The starting design is a 63-residue helical minibinder modelled against peptide deformylase from Brevundimonas. Experimental measurements play no part here: all structures and binding effects are computational predictions.

Target: MTIRRILTIDNAADLAILKQVSRPVEVVDDSVRALMDDMLETMYDAPGIGLAAVQIGDLRRVVVMDLGDGPVPEDAPAVPEGQDPPRVPNPRYFVNPEVLWASDETFCYEEGCLSIPEYFDQVERPARIRVAYLNREGERVEEEIEGLYAVCYQHELDHLNGVLFIDHLSRLRKDRAMAKVKKTMRAREAA

Starting design: SIIFLRIYAKLLIARVSPSKRKKYRRMYEKAKDSEEALYELIDMLAKELGFKKLSDVDIKYPM

Predicted complex (target, then binder):
């Protein structure tokens, strides 16, 4: 497993790649699974809860996600007052993800992106969706999802279509996002 | 799992003032392999950000 460089929008070459439409995977083989392993470790290290392959420069339609929504073990120690229970890993893998149906009802969530560092803004998306994808074993899965899971799925699917979450914002907010990212990346370079 | 404690700590460090981030990154490197040490660091970071308890912190996760 290898930590990969995450492409960021302040870099013109990176942005050009991020705007491309990713290609379908024909078979989920060991090459695709190795990519997904690198993506998951890259996502954890960043840190984030979702990553699309294009964000590390790979133009295959592959997404990884972990919302920390795994089951809490029955024997977990009591959580000290004022602390939340520890989140349990629940890695998810999506190959050739699609949306089959989306509700008219929407959900507004403050989104951020590993390719747009330290910028968060409100995005409105369908609240419930029916999805289909191939899992890590290449099996087709179809399910209905909602909440943060649905937000994250749609965010990552947009990446595979060359769409950034800031493309949903007003021109003014999109310009603010770019200015913020350039400032952030200059500060990281100086450190 | 320790993975999400590491994520929490890193996200909180990014929210402290830039002048303090180097100190907390060093503390993170010492703490990153211990759940107890990560909980202590997270508690210190929540207080640095002005929260009485971690459950009051609105954690924003990049996706």
């Amino acid at each position: 497993m290898t930590i990969r460089r995450i492409l960021t929008i302040d870099n013109a070459a990176d942005l050009a790649i991020l705007k491309q439409v990713s290609r379908p995977v024909e078979v989920v083989d060991d090459s695709v699974r190795a990519l997904m392993d690198d993506m998951l470790e890259t996502m954890y290290d960043a840190p984030g809860i979702g990553l699309a392959a294009v964000q590390i420069g790979d133009l295959r339609r592959v997404v990884v996600m972990d919302l920390g929504d795994g089951p809490v073990p029955e024997d977990a120690p009591a959580v000290p007052e004022g602390q939340d229970p520890p989140r349990v890993p629940n890695p998810r893998y999506f190959v050739n993800p699609e949306v089959l149906w989306a509700s008219d009802e929407t959900f507004c969530y403050e989104e951020g992106c590993l390719s747009i560092p330290e910028y968060f803004d409100q995005v409105e998306r369908p609240a419930r969706i029916r999805v289909a994808y191939l899992n890590r074993e290449g099996e087709r899965v179809e399910e209905e999802i909602e909440g943060l899971y649905a937000v994250c799925y749609q965010h990552e699917l947009d990446h595979l279509n060359g769409v950034l979450f800031i493309d949903h914002l007003s021109r003014l907010r999109k310009d603010r996002a770019m200015a913020k990212v350039k400032k952030t990346m200059r500060a990281r370079e100086a450190a | 799992s320790i993975i999400f404690l590491r994520i929490y700590a890193k996200l909180l460090i990014a929210r402290v003032s830039p002048s303090k981030r180097k100190k907390y990154r060093r503390m993170y490197e010492k703490a990153k392999d211990s759940e107890e040490a990560l909980y202590e660091l997270i508690d210190m970071l929540a207080k640095e950000l002005g929260f009485k308890k971690l459950s009051d912190v609105d954690i924003k996760y990049p996706m």

The binder's first helix lies along target Y44, P47 and P89, with its F4 against target D66, L67, G68 and R87. Binder Y39 and residues 53 to 55 meet the target loop around G82, while the tail reaches in between target I49, G112 and H155. Each design is compared with the parent sequence, the best so far.

Binder I3 rests on target Y44 and P89, and binder K53 on target G82. Is predicted binding stronger or weaker with I3M+K53N?

Much weaker. M3 keeps both partners, but N53 only grazes G82. Lysine's longer chain may be missed, though either change could be responsible.

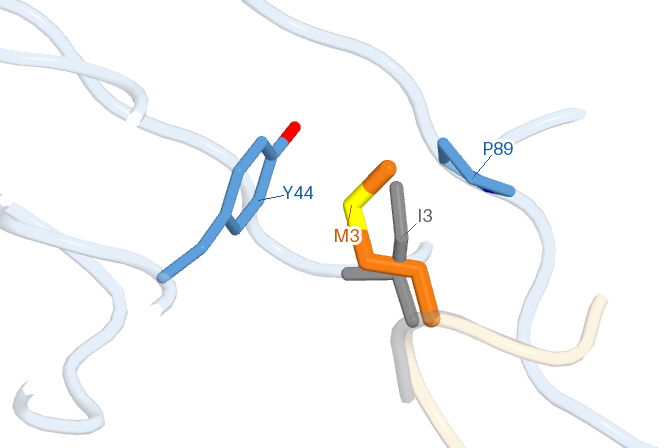
I3M beside target Y44 and P89, with the old side chain gray, the new one orange and target residues blue. Only one of the repeated predictions is pictured each time, with dashes for its possible hydrogen bonds; the text follows the consensus of the predictions, so the two can differ.

Binder F4 meets target D66 to G68, R87 and P89, while binder L54 shares a backbone hydrogen bond with target G82. Does F4W+L54P improve or worsen predicted binding?

It improves it, and both changes carry forward. W4 adds target I49. P54 trades the hydrogen bond for contact with target Q83, and binder Y39 gains target P80 and a hydrogen bond to Q83. The larger ring or a stiffer binder loop could explain the gain.

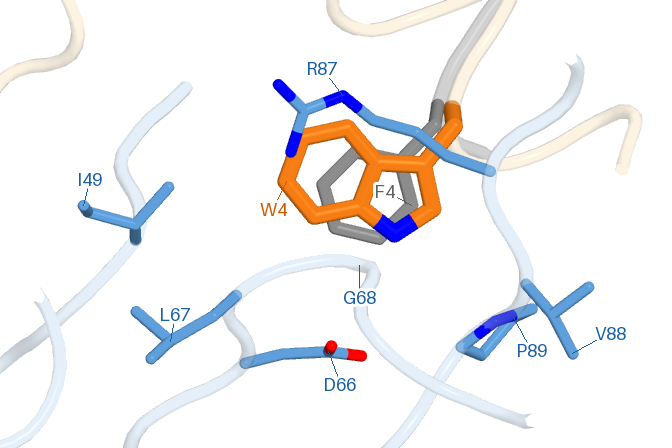
F4W among target I49, D66 to G68, R87 and P89.

Binder L11 touches target P47, and binder Y61 touches target I49. Is L11P+Y61L predicted to improve on the parent sequence?

No, it is roughly equal, so the parent stays. Both replacements keep those partners, suggesting that other nonpolar side chains can serve here.

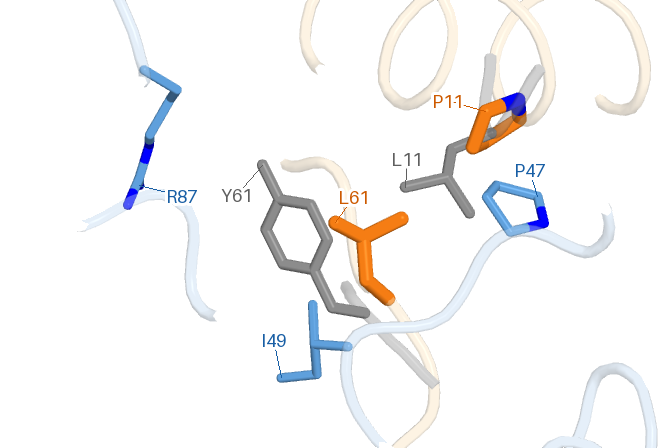
L11P and Y61L with target P47, I49 and R87.

Binder W4 spans target I49, D66 to G68, R87 and P89, while binder Y8 just brushes target D84, P85 and R87. Which way does predicted affinity move with W4F+Y8E?

Upward, making this the parent sequence, with P54 retained. F4 gives up I49 and E8 only skims R87, so the contacts do not explain the gain.

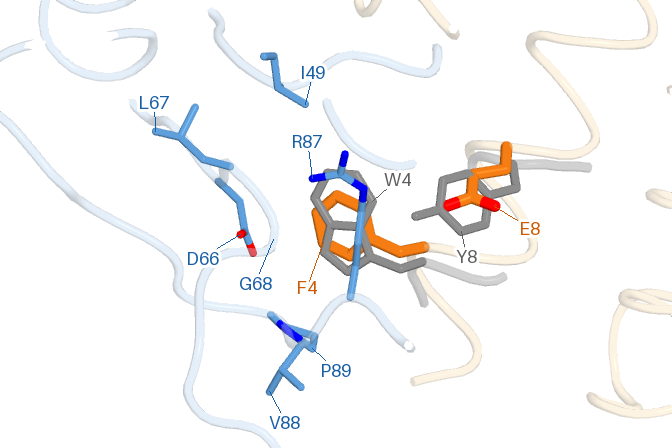
W4F and Y8E near target I49, D66 to G68, R87 and P89.

Binder E35 and E36, in the third helix, have no lasting hold on the target. Is E35P+E36K a predicted gain or loss for binding?

Seemingly neither, and it is set aside. Both positions remain clear of the target, which probably explains why the charge shift matters little.

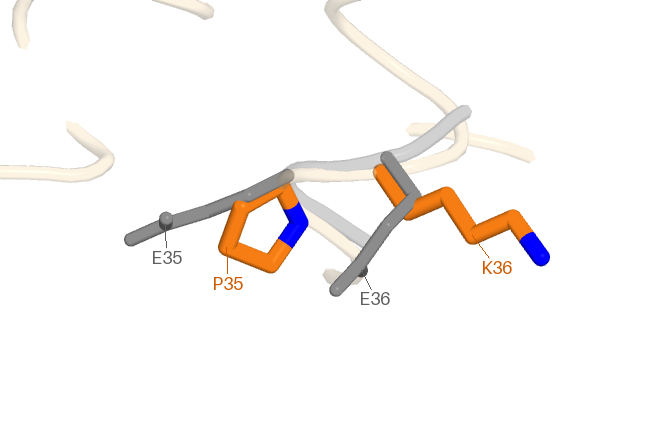
E35P and E36K, with no target residue close enough to draw.

Binder I7 lies against target P47, while binder V16 is off the interface. Is binding expected to be stronger or weaker with I7M+V16L?

Stronger, and both changes join the parent sequence. M7 reaches target G48 as well as P47, perhaps because a long, flexible side chain follows this loop better. L16 makes no lasting target contact but could contribute through the binder's fold.

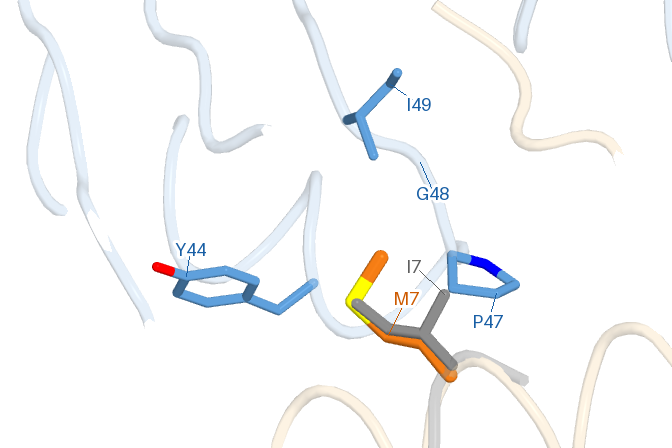
I7M beside target Y44, P47, G48 and I49.

Binder F4 covers target D66 to G68, R87 and P89, and binder Y39 holds target V79, P80 and Q83. Does F4L+Y39L improve or worsen modelled binding?

It worsens it. L4 touches only target R87 to P89, and L39 loses its hold altogether. Leucine probably lacks the reach and flat face of the rings it replaces.

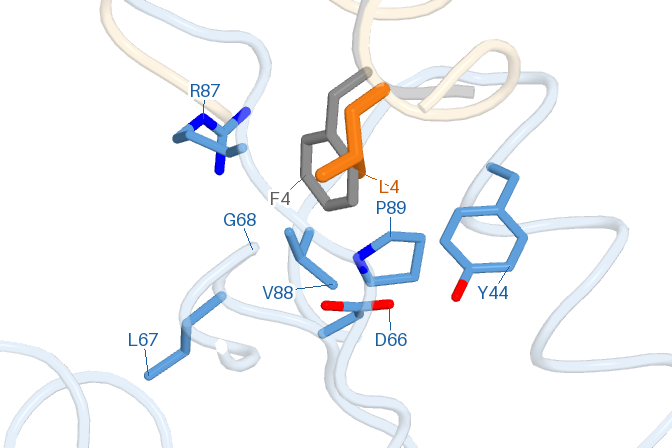
F4L with target D66 to G68 and R87 to P89.

Binder P54 touches target Q83, while binder P62 nestles against target C113, L114 and F120 and hydrogen-bonds through its backbone to target I49. Is P54T+P62Y predicted to beat the parent sequence?

No, it is a step backward. T54 restores the backbone bond to target G82, and Y62 adds target G112 and a hydrogen bond to target E118. Losing proline's rigidity at either position may outweigh these additions.

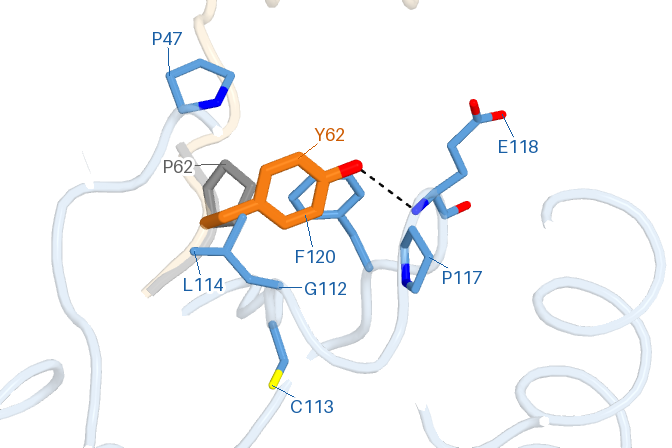
P62Y near target G112, C113, L114, E118 and F120.

Binder M7 covers target P47 and G48, and binder L11 also meets P47. Where does computed affinity go with M7A+L11F?

Sharply downward. A7 touches only target Y44, and although F11 covers P47 and G48, binder F4 loses target L67. Bulk one helical turn away apparently cannot replace methionine, or may itself disturb the fit.

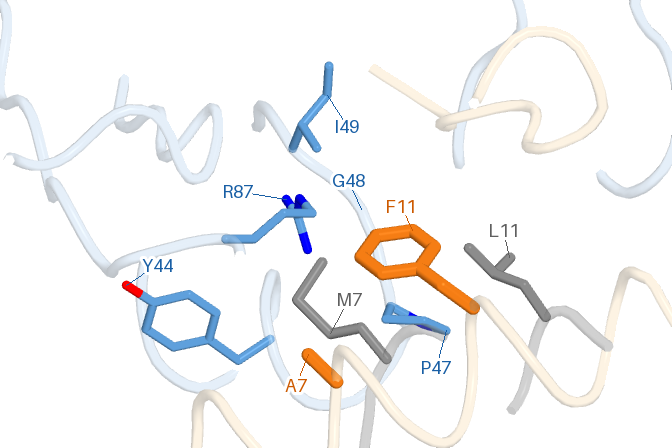
M7A and L11F with target Y44, P47 and G48.

Binder I3 leans on target Y44, and binder K53 on target G82. Is I3V+K53M a gain or a loss for predicted binding?

Seemingly a loss. Both contacts survive, leaving the cause unclear. Like the earlier K53N design, this one removes a positive charge while also altering position 3.

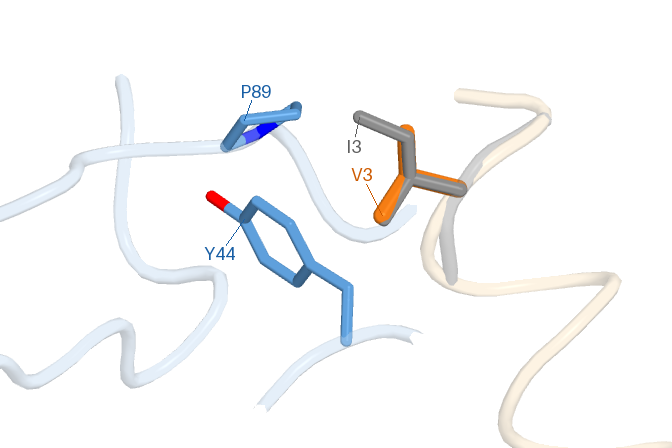
I3V beside target Y44 and P89.

Binder E8 sits near the like-charged target D84, while binder K60 touches target F120 and forms a salt bridge with target E110. Is predicted binding stronger or weaker with E8A+K60R?

Neither; it is about equal, and the parent stays. R60 preserves lysine's interactions. A8 removes the charge pairing without evident benefit, suggesting that glutamate is neither essential nor very costly here.

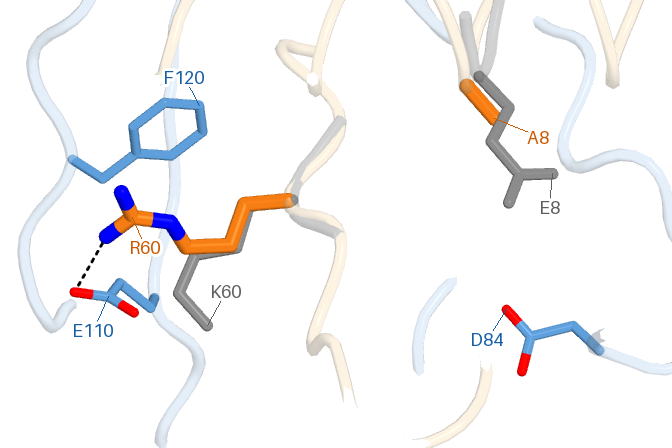
E8A and K60R with target D84, E110 and F120.

Binder Y39 meets target V79, P80 and Q83, and binder P62 meets target I49, C113, L114 and F120. Does Y39W+P62H improve or worsen expected binding?

It worsens it greatly. W39 loses the target loop, so an aromatic ring alone seems insufficient. H62 adds target G112 and E118, as tyrosine did, and may likewise sacrifice a useful proline shape.

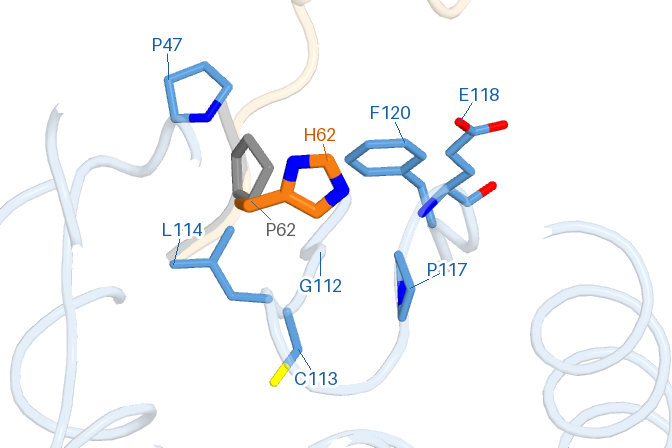
P62H near target G112, C113, L114, E118 and F120.

Binder F4 sits between target L67 and R87, while binder M63 fills a pocket of target I49, Y109, E111, V151, C152 and H155. Is F4W+M63I a predicted improvement on the parent sequence?

No, it is roughly level and is not kept. W4 gains I49, while I63 loses V151 and the hydrogen bond to H155. The effects may cancel, or both may be small.

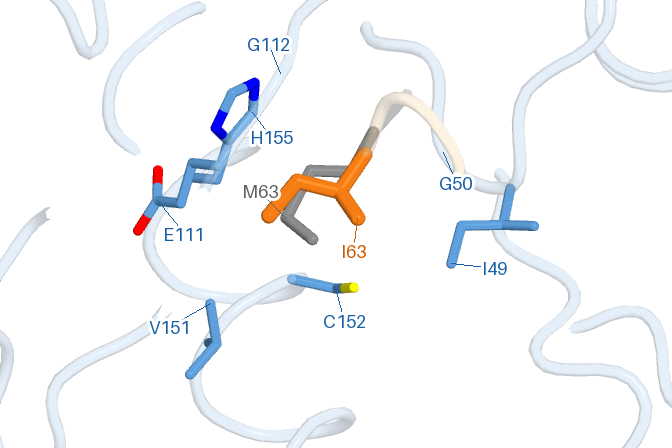
M63I among target I49, E111, G112, V151, C152 and H155.

Binder K30 lies off the interface in the second helix, and binder M63 occupies that same pocket. Which direction does predicted affinity take with K30A+M63I?

It stays put, as does the parent. A30 remains clear of the target. I63 loses target Y109 and V151 but keeps its backbone bond to target G112. Two neutral results suggest that isoleucine fills enough of the pocket, and that tryptophan at binder position 4 adds little.

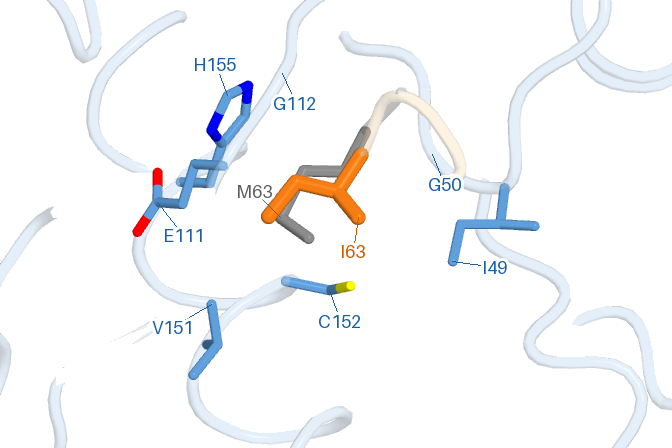
M63I with target I49, G112, V151, C152 and H155.

Binder I3 touches target Y44, and binder F4 touches target D66 to G68, R87 and P89. Is I3R+F4Q a gain or a loss in modelled binding?

Seemingly a large loss. R3 adds a salt bridge to target E41 and Q4 hydrogen-bonds to R87, but the ring's other contacts vanish. These polar links probably cannot replace its broad buried surface.

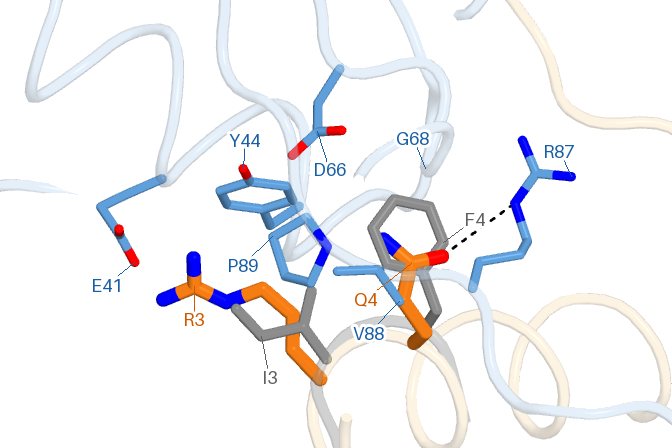
I3R and F4Q near target E41, Y44, D66, R87 and P89.

Binder I3 meets target Y44, and binder Y61 lies against target I49 and R87. Is computed binding stronger or weaker with I3V+Y61Q?

Weaker. V3 keeps Y44, while Q61 keeps I49 and hydrogen-bonds to R87. Since leucine was tolerated at 61, polarity there may be costly, although valine also appeared in an earlier losing design.

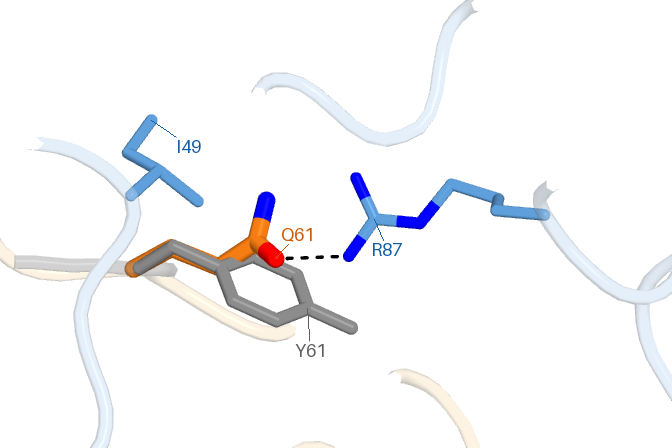
Y61Q beside target I49 and R87.

Binder I3 rests on target Y44, and binder R21 forms a salt bridge with target E118. Does I3T+R21A improve or worsen predicted binding?

Neither; it looks neutral and is not kept. T3 retains Y44, and A21 gives up the bridge, which seems dispensable. Tolerance of threonine hints that earlier losses involving position 3 owe something to the accompanying changes.

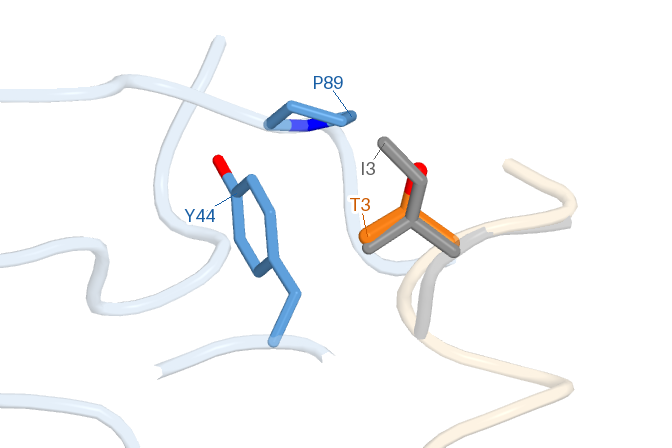
I3T beside target Y44 and P89.

The best design overall carries I7M+Y8E+V16L+L54P and is predicted to bind far better than the start, with a confidently modelled interface.

Final design: SIIFLRMEAKLLIARLSPSKRKKYRRMYEKAKDSEEALYELIDMLAKELGFKKPSDVDIKYPM

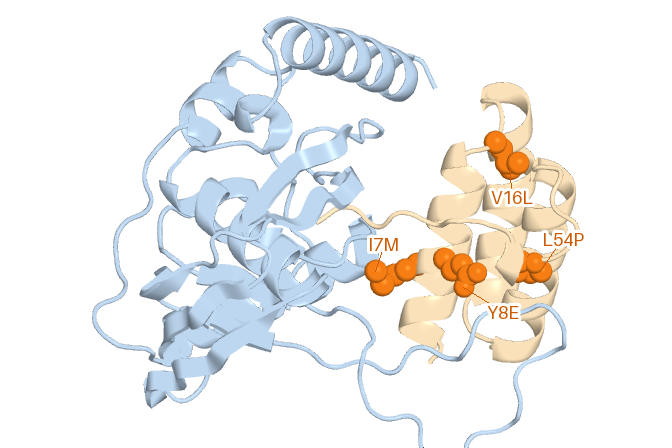
The final complex, with the target pale blue, the binder pale orange and side chains that differ from the start as orange spheres.

What does this target want from a binder? Paired changes leave individual credit uncertain, but the predictions favor an aromatic ring at binder position 4, between target L67 and R87, and a long nonpolar side chain at 7, over target P47 and G48. Along the target loop from V79 to Q83, they favor binder Y39, K53 and P54. In the tail, they favor a positive charge at 60 facing target E110, a hydrophobic residue at 61, proline at 62, and methionine or isoleucine in the pocket at 63. The salt bridge from binder K10 to target D45 is present at both start and finish, but untested.

The predictions argue against shrinking binder position 4 or 7, replacing Y39, or putting large rings at 62. Extra hydrogen bonds and salt bridges appear to be poor compensation for lost nonpolar fit.